# Designing an antibody Fv against a Serratia LysR family transcriptional regulator

Target sequence: MKLKLNAQPRLPSLKALHTFEVAARCASFTEAAEALNVTLGAVSRQIRHLENELGVELFHRKGNAVTLNETGKRLATDVTRALTLLQKASDRVRPDNSKG

Starting Fv: VH: EVQLLESGGRLVQPGGSLTLSCAASGFTIHLNSLSWLRQAPGKGLEWVSGISPLDDITYYAASVKGRFTISRDNSKNTLYLQMNSLTADDTAVYYCAKYWVLSPYEYYLNYWGQGTLVTVSS VL: DIQMTQSPSTLSASVGDRVNITCRASQSISNKLAWYQQKPGKAPKFLMYKATKLRTGVPSRFSGSGSGTEFTLTISSLQPDDFATYYCQHSDDYPGTFGQGTKVEIK

Co-folded model of the target and the binder:
């Protein structure tokens, strides 16, 4: 009898997905870097790492402009929903902290 | 380059209706929180309505709730404000604006359109 | 609701003057405060965030200070381009409310 074990899901790093979600909302990687309090180079490296891991490009890179391509828009929609769910789940287990 | 361009403002009679549009470029409207704000002549800035990313949860100032409807068309990258039962108190320049979100409960209106004038008068 | 109160409502100043504009919040908002500049007939321009941080491209003569409930926008040496109305806005709750504005005009 052959026993087949379920493989673990392959997931990109949470850091790369978070960086991507922020970059997808912003008008530029510079705005994303500022929102994340990291360097522009750090944002670019995380996005490149994510694109390499997934094997697809997520942005159009024409001149200085960086805009989501259609694959990027689909991924950004799903990643934003997933991260929102994680945030809501985390908030439910935190002690109820009203403003200090 | 981010651009927000409002249109549709005009003179209307009290009780009338009007739809404003805000055409956006340089960012994905579907993924962003957006608001309409207004400024009556010689007065300060007042938030009017907002819409959340993705799920399109809508929010309204008490002064417009039930009369105004915010919506967007993601395929056209365009935000709308349907205004009904207009009164003189709704006379203002209306702006659309985009949020820049740094963290939960920390966000700023970093891009604004140039505005469109709505005048409600007999 | 968090109410934002600015003072003064109007300020007359000359080119070269040091100008201070105060914004008070009805409850603590930590450092979650923005400043906007608006010239007549124009949209507001996002100027500062986190009470003290300049948006890229804003001249260094602008500075901000404060935390909690009291905040100040300072223009160290007023220039002709700085005659405008200034608004503060909190970002501690949705929606952020605006102060009523401070008009800086030529003396």
């Amino acid at each position: 009898m052959k026993l087949k074990l379920n493989a673990q899901p392959r997931l990109p790093s949470l850091k790369a997905l978070h960086t991507f979600e922020v970059a997808a909302r912003c008008a530029s990687f510079t705005e994303a870097a500022e929102a994340l309090n990291v360097t522009l180079g750090a944002v670019s490296r995380q996005i490149r790492h994510l694109e390499n891991e997934l094997g697809v490009e997520l942005f159009h890179r024409k001149g200085n402009a960086v805009t989501l391509n259609e694959t990027g828009k689909r991924l950004a929609t799903d990643v934003t929903r997933a991260l929102t769910l994680l945030q809501k789940a985390s908030d439910r287990v935190r002690p109820d902290n009203s403003k200090g | 380059e981010v651009q927000l361009l409002e249109s549709g403002g005009r003179l209307v009679q009290p009780g009338g209706s009007l739809t404003l549009s805000c055409a956006a470029s340089g960012f994905t409207i579907h993924l962003n929180s957006l608001s309409w704000l207004r400024q009556a002549p010689g007065k300060g800035l007042e938030w009017v309505s907002g819409i959340s990313p993705l799920d399109d949860i809508t929010y309204y100032a008490a002064s417009v709730k039930g009369r105004f409807t915010i919506s967007r068309d993601n395929s056209k990258n365009t935000l709308y404000l349907q205004m009904n039962s207009l009164t003189a108190d709704d006379t203002a320049v209306y702006y659309c604006a985009k949020y820049w979100v740094l963290s939960p409960y920390e966000y700023y209106l970093n891009y604004w359109g140039q505005g469109t004038l709505v005048t409600v008068s007999s | 609701d968090i109410q934002m109160t600015q003072s003064p409502s109007t300020l007359s100043a000359s080119v070269g003057d040091r100008v201070n504009i105060t914004c008070r919040a009805s409850q603590s908002i930590s450092n979650k405060l923005a400043w906007y500049q608006q010239k007549p007939g124009k949209a507001p321009k996002f100027l500062m965030y986190k009470a003290t941080k300049l948006r890229t491209g804003v001249p260094s003569r602008f500075s901000g200070s404060g935390s909690g409930t009291e905040f100040t926008l300072t223009i160290s040496s007023l220039q002709p381009d700085d005659f405008a109305t200034y608004y503060c806005q909190h970002s501690d709750d949705y929606p952020g409310t605006f102060g009523q504005g401070t008009k800086v005009e030529i003396k």

The site was largely helical, spanning the target's Glu21 to Ala35 and Lys73 to Gln87. VH supplied most of the starting contacts, with VL Tyr49 reaching the target's Glu34. Numbering is sequential along each chain, and residues without a VH or VL label belong to the target. All structures and outcomes here were computed, and none was tested experimentally.

## 1. VH 32 and 102

Aspartate went in place of VH Asn32, which packed against Arg25 and hydrogen-bonded to its backbone, and isoleucine in place of VH Leu102, which rested on Ala35. Modeling suggested that the binder lost much of its affinity. No reliable pose emerged. Aspartate lacks asparagine's side-chain hydrogen-bond donor, but either change could have been responsible.

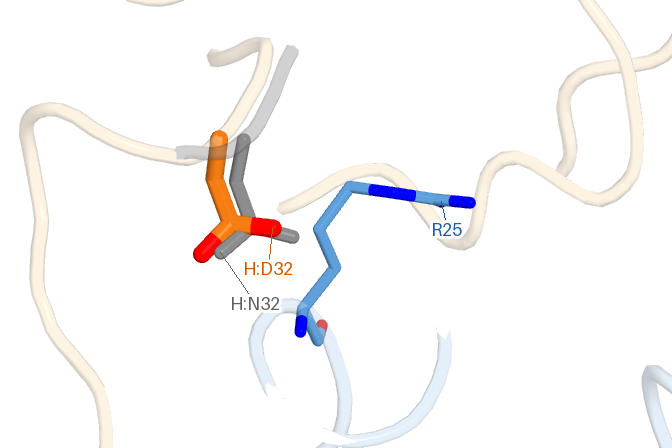
Aspartate in place of VH Asn32 near Arg25, with the old side chain gray, the new one orange and target residues blue. These views use one predicted model apiece and draw its polar contacts as dashes; the description keeps to bonds found in a majority of the models.

## 2. VH 32 and 104

This variant had arginine in place of VH Asn32, Arg25's partner, and lysine in place of VH Pro104, which grazed Gln87. It was predicted to grip the target far less tightly. Its placement was uncertain, though a long cation beside Arg25 might have brought crowding and repulsion.

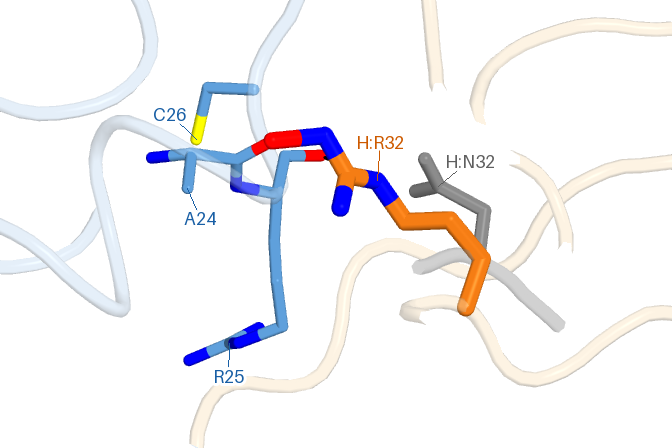
Arginine in place of VH Asn32, with Ala24, Arg25 and Cys26.

## 3. VH 31 and 102

Alanine replaced VH Leu31, which packed against Ala24 and Ala76, and serine replaced VH Leu102, which lay on Ala35. Together they were a large setback for predicted binding. The model found no dependable pose. Shortening both leucines probably removed nonpolar cover from these alanines.

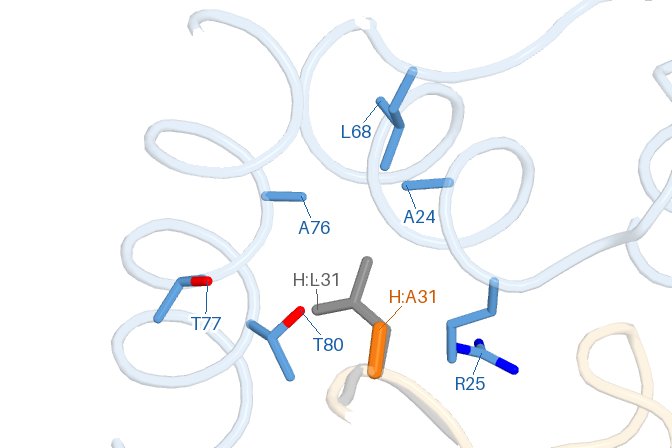
Alanine in place of VH Leu31, overlaid on the earlier pose near Ala24 and Ala76.

## 4. VH 33 and 34

Histidine went in place of VH Ser33 and methionine in place of VH Leu34, neither of which had a steady target contact. Judged against the parent sequence, the best design so far, the modeled hold was neither firmer nor looser. The new side chains also stayed off the target, and the starting Fv remained the parent.

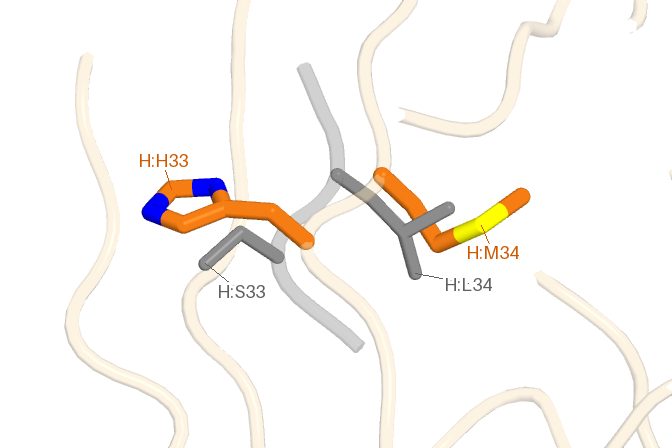
Histidine in place of VH Ser33 and methionine in place of VH Leu34, with no target residue close enough to draw.

## 5. VH 31 and 54

Asparagine replaced VH Leu31, the contact for Ala24 and Ala76, and tyrosine replaced VH Leu54, which lay across Thr77, Thr80 and Arg81. Modeling indicated a large loss of affinity, with no trustworthy pose. A polar amide may have suited the alanines poorly, or the ring may have been too bulky for the helix surface.

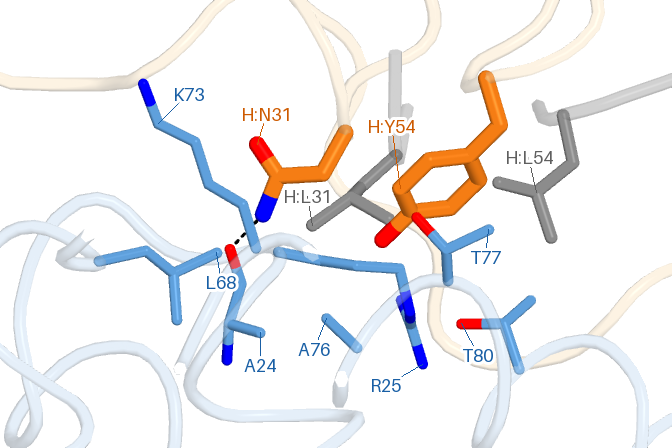
Asparagine in place of VH Leu31 and tyrosine in place of VH Leu54, near Ala24, Ala76, Thr77 and Thr80.

## 6. VH 53 and 101

Glutamine went in place of VH Pro53, which had no lasting contact, and leucine in place of VH Val101, which brushed Arg25 and Ala35. This form was predicted to grip about as tightly as the parent. VH Gln53 skimmed Glu21, Arg25 and Thr80, while VH Leu101 packed against Arg25 and bonded to it through its own backbone. The added contacts brought no evident benefit, and neither change was kept.

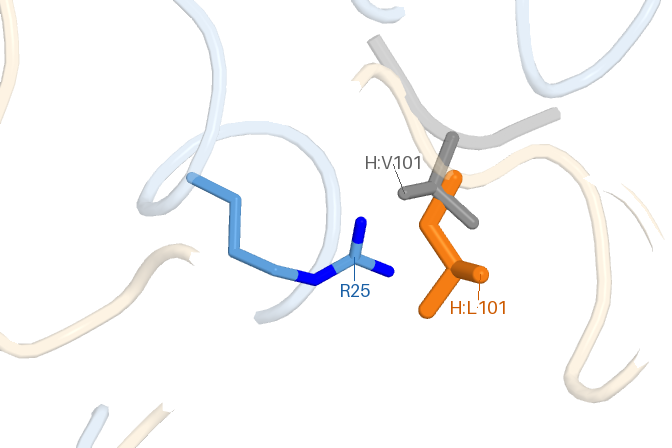
Leucine in place of VH Val101, beside Arg25.

## 7. VH 98 and 110

Glutamine replaced VH Lys98, which lightly touched Arg25 and Glu31, and arginine replaced VH Asn110, also at the edge of Glu31. The pair was a setback for computed binding. Without a well-defined pose, the cause stayed unclear; placing a cation near Glu31 was evidently not enough.

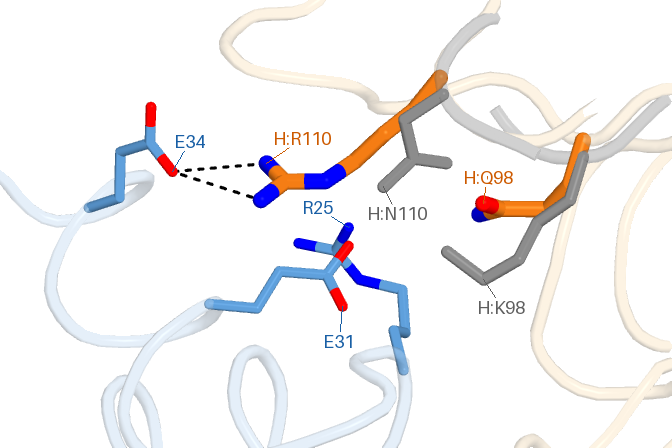
Arginine in place of VH Asn110 and glutamine in place of VH Lys98, with Arg25, Glu31 and Glu34.

## 8. VH 30 and 104

Phenylalanine went in place of VH His30, which hydrogen-bonded to Thr77, and arginine in place of VH Pro104, which grazed Gln87. Compared with the parent, the variant's predicted hold was firmer. VH Phe30 only brushed Lys73 and Thr77, while VH Arg104 formed a salt bridge with Asp91. Arginine's reach may have helped, though its effect was not isolated. Both changes entered the parent sequence.

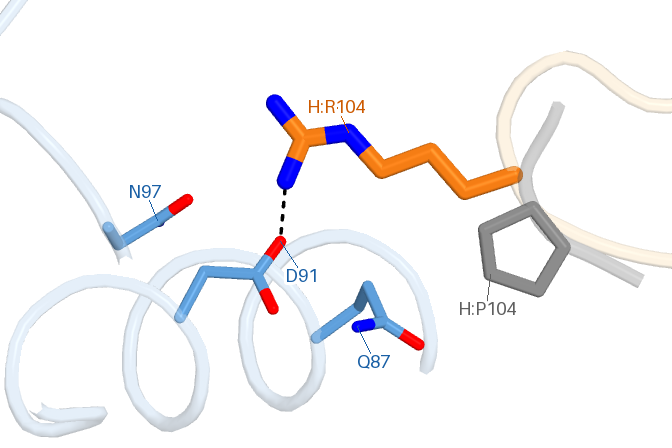
Arginine in place of VH Pro104, with Gln87, Asp91 and Asn97.

## 9. VL 91 and 93

Alanine replaced VL Ser91 and glycine replaced VL Asp93, both without steady target contacts. Modeling suggested that the binder gained affinity. Neither new residue engaged the target, and the salt bridge from VH Arg104 to Asp91 disappeared, so the contacts did not explain the gain. Both changes were carried forward.

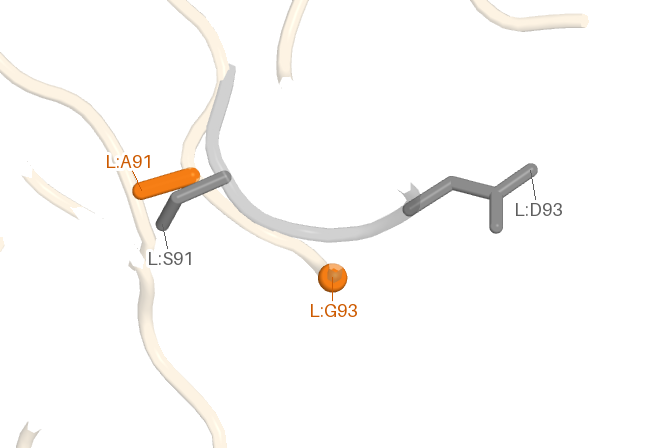
Alanine in place of VL Ser91 and glycine in place of VL Asp93, with the old binder overlaid on the new pose and no target residue in range.

## 10. VH 30 and 110

Tyrosine went in place of VH Phe30, by then packed against Lys73, and aspartate in place of VH Asn110, next to Glu31. This form's modeled grip was about equal to the parent's. VH Tyr30 skimmed Lys73 and Thr77, and VH Asp110 brought a like charge near Glu31. New packing on Arg81, Leu83 and Gln87 may have offset any repulsion. The parent was retained.

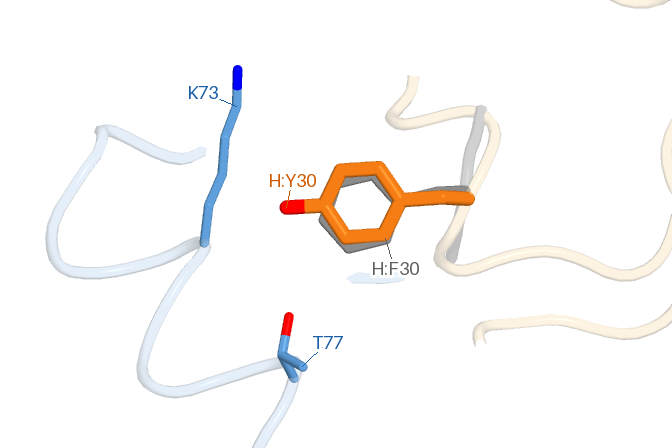
Tyrosine in place of VH Phe30, near Lys73 and Thr77.

## 11. VH 32 and VL 49

Serine replaced VH Asn32, with its packing and backbone bond at Arg25, and threonine replaced VL Tyr49, then only lightly touching Glu34. The changes set predicted binding back. VH Ser32 hardly reached Arg25, VL Thr49 made no steady contact, and VL Thr56 lost its hydrogen bond to Glu34. New bonds from VH Lys98 to Arg25's backbone and VL Lys53 to Glu34 apparently could not compensate for the smaller side chains.

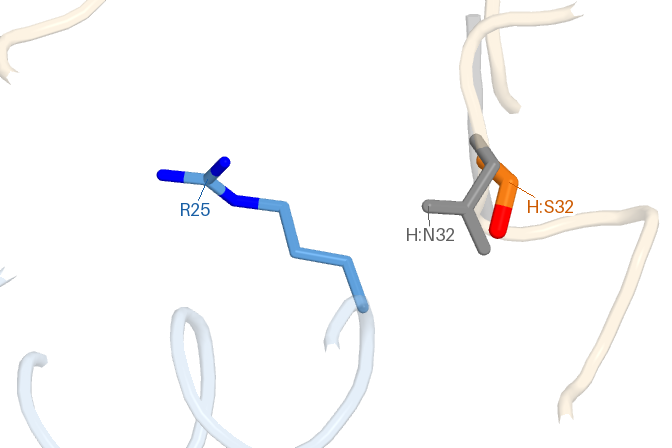
Serine in place of VH Asn32, beside Arg25.

## 12. VH 111 and VL 49

Valine went in place of VH Tyr111, which packed on Ala27 and Glu31 and hydrogen-bonded to the latter, and phenylalanine in place of VL Tyr49, near Glu34. Against the parent, the computed hold was looser. Neither replacement kept a steady contact, although VH Arg104 gained Leu83 and Thr84. The tyrosines probably suited this acidic patch by pairing a broad ring with a hydroxyl donor.

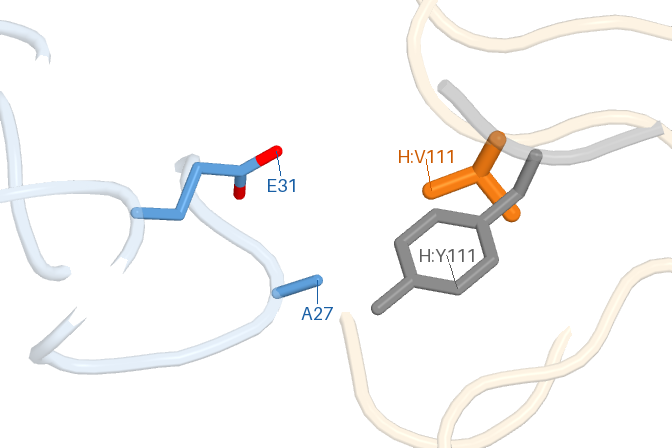
Valine in place of VH Tyr111, with Ala27 and Glu31.

## 13. VH 30 and 102

Tryptophan replaced VH Phe30, which lay against Lys73, and lysine replaced VH Leu102, which covered Ala35. In the model, the binder retained its affinity. VH Trp30 kept the Lys73 packing and hydrogen-bonded to Thr77. VH Lys102 bonded to Glu34's backbone and still covered Ala35, its carbon chain plausibly standing in for leucine. Elsewhere contacts were traded, with VH Leu31 leaving Ala24. Neither change was adopted.

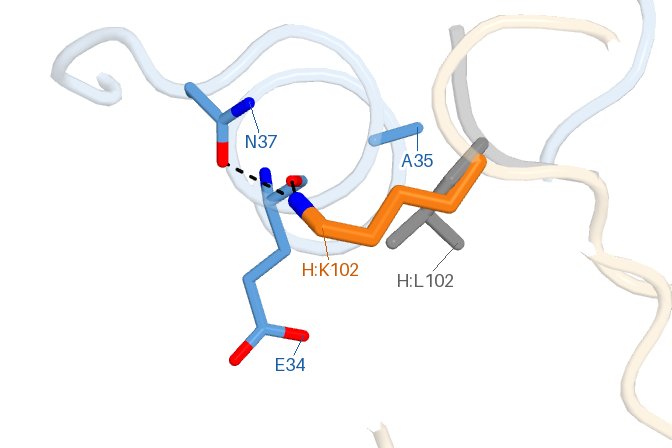
Lysine in place of VH Leu102, with Glu34, Ala35 and Asn37.

## 14. VH 26 and 32

Serine went in place of VH Gly26, which grazed Ala27, and valine in place of VH Asn32, Arg25's partner. This form was expected to grip about as tightly as the parent, which was kept. VH Ser26 brushed Cys26 and Ala27, and VH Val32 packed on Arg25 without the backbone bond. Hydrogen bonds to Glu31 and Glu34 also lapsed, but new packing on Ala27, Lys73 and Thr77 may have compensated. A compact, neutral side chain covering Arg25 seemed sufficient here.

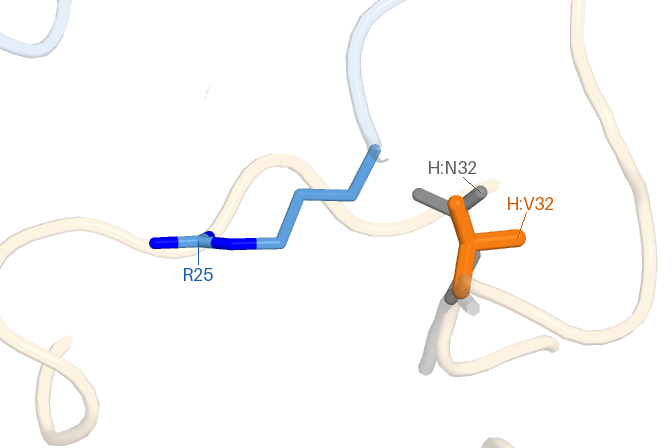
Valine in place of VH Asn32, beside Arg25.

## 15. VH 30 and 54

Glutamine replaced VH Phe30, which packed on Lys73, and tryptophan replaced VH Leu54, which rested on Thr80. The combination was a setback for modeled binding. VH Gln30 hydrogen-bonded to Thr77 but left Lys73, while VH Trp54 spread over Thr80, Arg81 and Thr84, and VL Thr56 lost its bond to Glu34. Losing one ring or accommodating the other may have outweighed the broader contact.

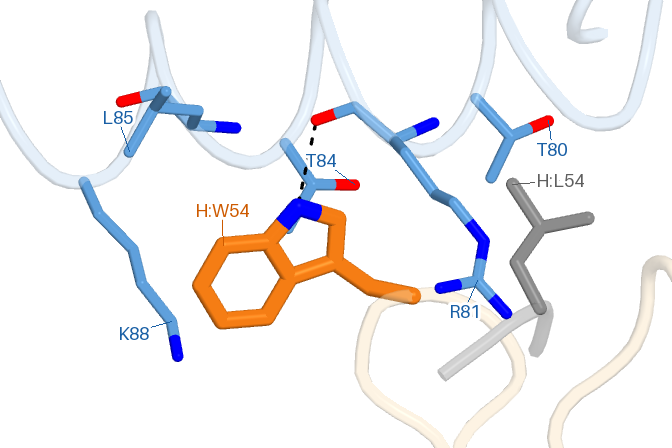
Tryptophan in place of VH Leu54 near Thr80, Arg81 and Thr84, with the old binder overlaid on the new pose.

## 16. VH 103 and 105

Alanine went in place of VH Ser103, which had no steady contact, and proline in place of VH Tyr105, which grazed Gln87. The predicted hold was looser than the parent's. Neither new residue engaged the target. So little contact was lost that an altered CDR-H3 shape, perhaps imposed by proline, was a plausible cause.

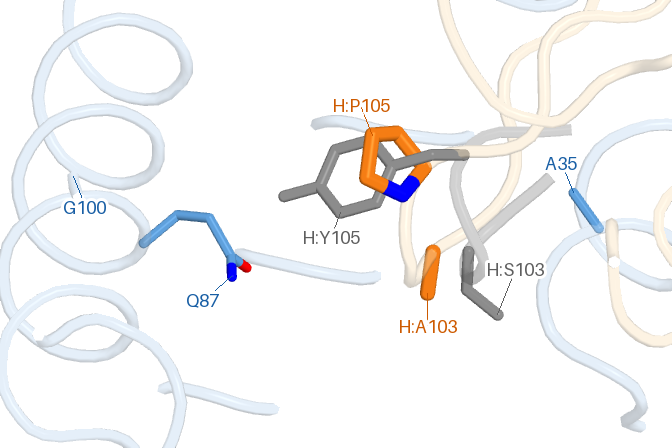
Proline in place of VH Tyr105 and alanine in place of VH Ser103, with the target's Ala35, Gln87 and Gly100.

## 17. VH 52 and 105

Glycine replaced VH Ser52, which lacked a steady contact, and glutamine replaced VH Tyr105, at the edge of Gln87. Modeling pointed to a gain in affinity. Neither replacement touched the target consistently, but VH Arg104 now packed on Leu83 and hydrogen-bonded to Thr84. The loop may have settled better, although those contacts had also appeared in variants predicted to bind more weakly. Both changes joined the parent sequence.

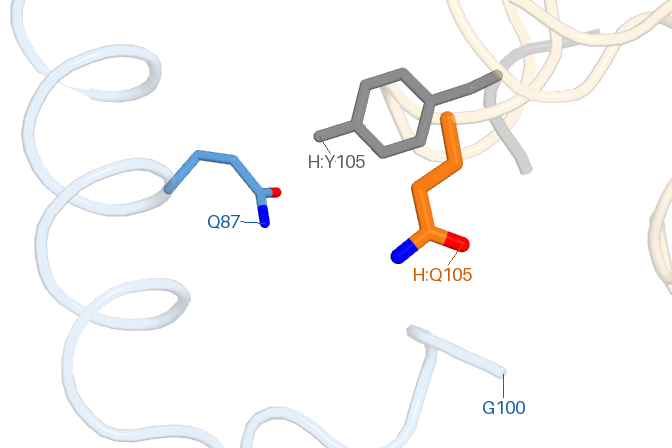
Glutamine in place of VH Tyr105, with the target's Gln87 and Gly100.

## 18. VH 53 and 101

Arginine went in place of VH Pro53, which made no steady contact, and leucine in place of VH Val101, which brushed Arg25 and Ala35. This form was predicted to grip far less tightly. VH Leu101 engaged Arg25 as in variant 6, while VH Arg53 paired with Glu21, close to Arg25's like charge. The pose shifted, VH Arg104 lost its own salt bridge to Glu21, and VH Trp100 lost its bond to Glu31's backbone. Since the leucine had been tolerated in an earlier parent, competition between the VH arginines was the likelier cause.

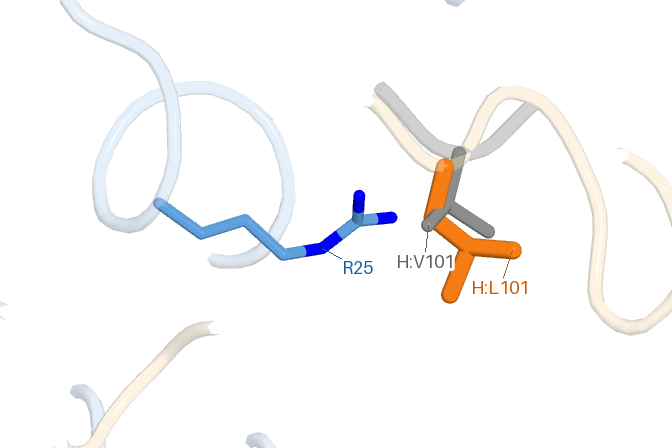
Leucine in place of VH Val101, next to Arg25.

## The resulting design

Variant 17 was the best overall, with far better predicted binding than the starting Fv and an interface modeled with moderate confidence. It carried VH Phe30, Gly52, Arg104 and Gln105, and VL Ala91 and Gly93.

Final Fv: VH: EVQLLESGGRLVQPGGSLTLSCAASGFTIFLNSLSWLRQAPGKGLEWVSGIGPLDDITYYAASVKGRFTISRDNSKNTLYLQMNSLTADDTAVYYCAKYWVLSRQEYYLNYWGQGTLVTVSS VL: DIQMTQSPSTLSASVGDRVNITCRASQSISNKLAWYQQKPGKAPKFLMYKATKLRTGVPSRFSGSGSGTEFTLTISSLQPDDFATYYCQHADGYPGTFGQGTKVEIK

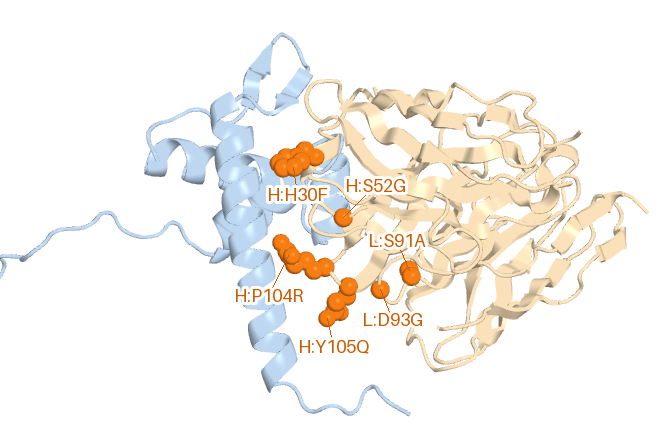
The final complex, with the target pale blue, the binder pale orange and side chains differing from the start as orange spheres.

## What the predictions favored

Every variant paired its changes, so preferences at single positions remained inferences. The predictions favored leucine at VH 31 over Ala24 and Ala76, and at VH 54 over Thr77, Thr80 and Arg81. Arg25 suited a compact, neutral partner at VH 32, either asparagine or valine. Ala35 accepted leucine or lysine at VH 102, and the aromatic rings tried at VH 30 fared alike near Lys73.

Around Glu31 and Glu34, the favored design kept aromatic hydrogen-bond donors: VH Trp100, VH Tyr111 and VL Tyr49. VH Arg104 reached Glu21, Leu83, Thr84 and the backbone of Thr80, despite lying near Arg25's positive charge.

The predictions argued against charge or serine at VH 32, small or polar residues at VH 31, large rings at VH 54, another arginine at VH 53, proline at VH 105, and removing the tyrosines facing the glutamates. Added contacts alone were a poor guide, and several favored changes made no steady contact with the target.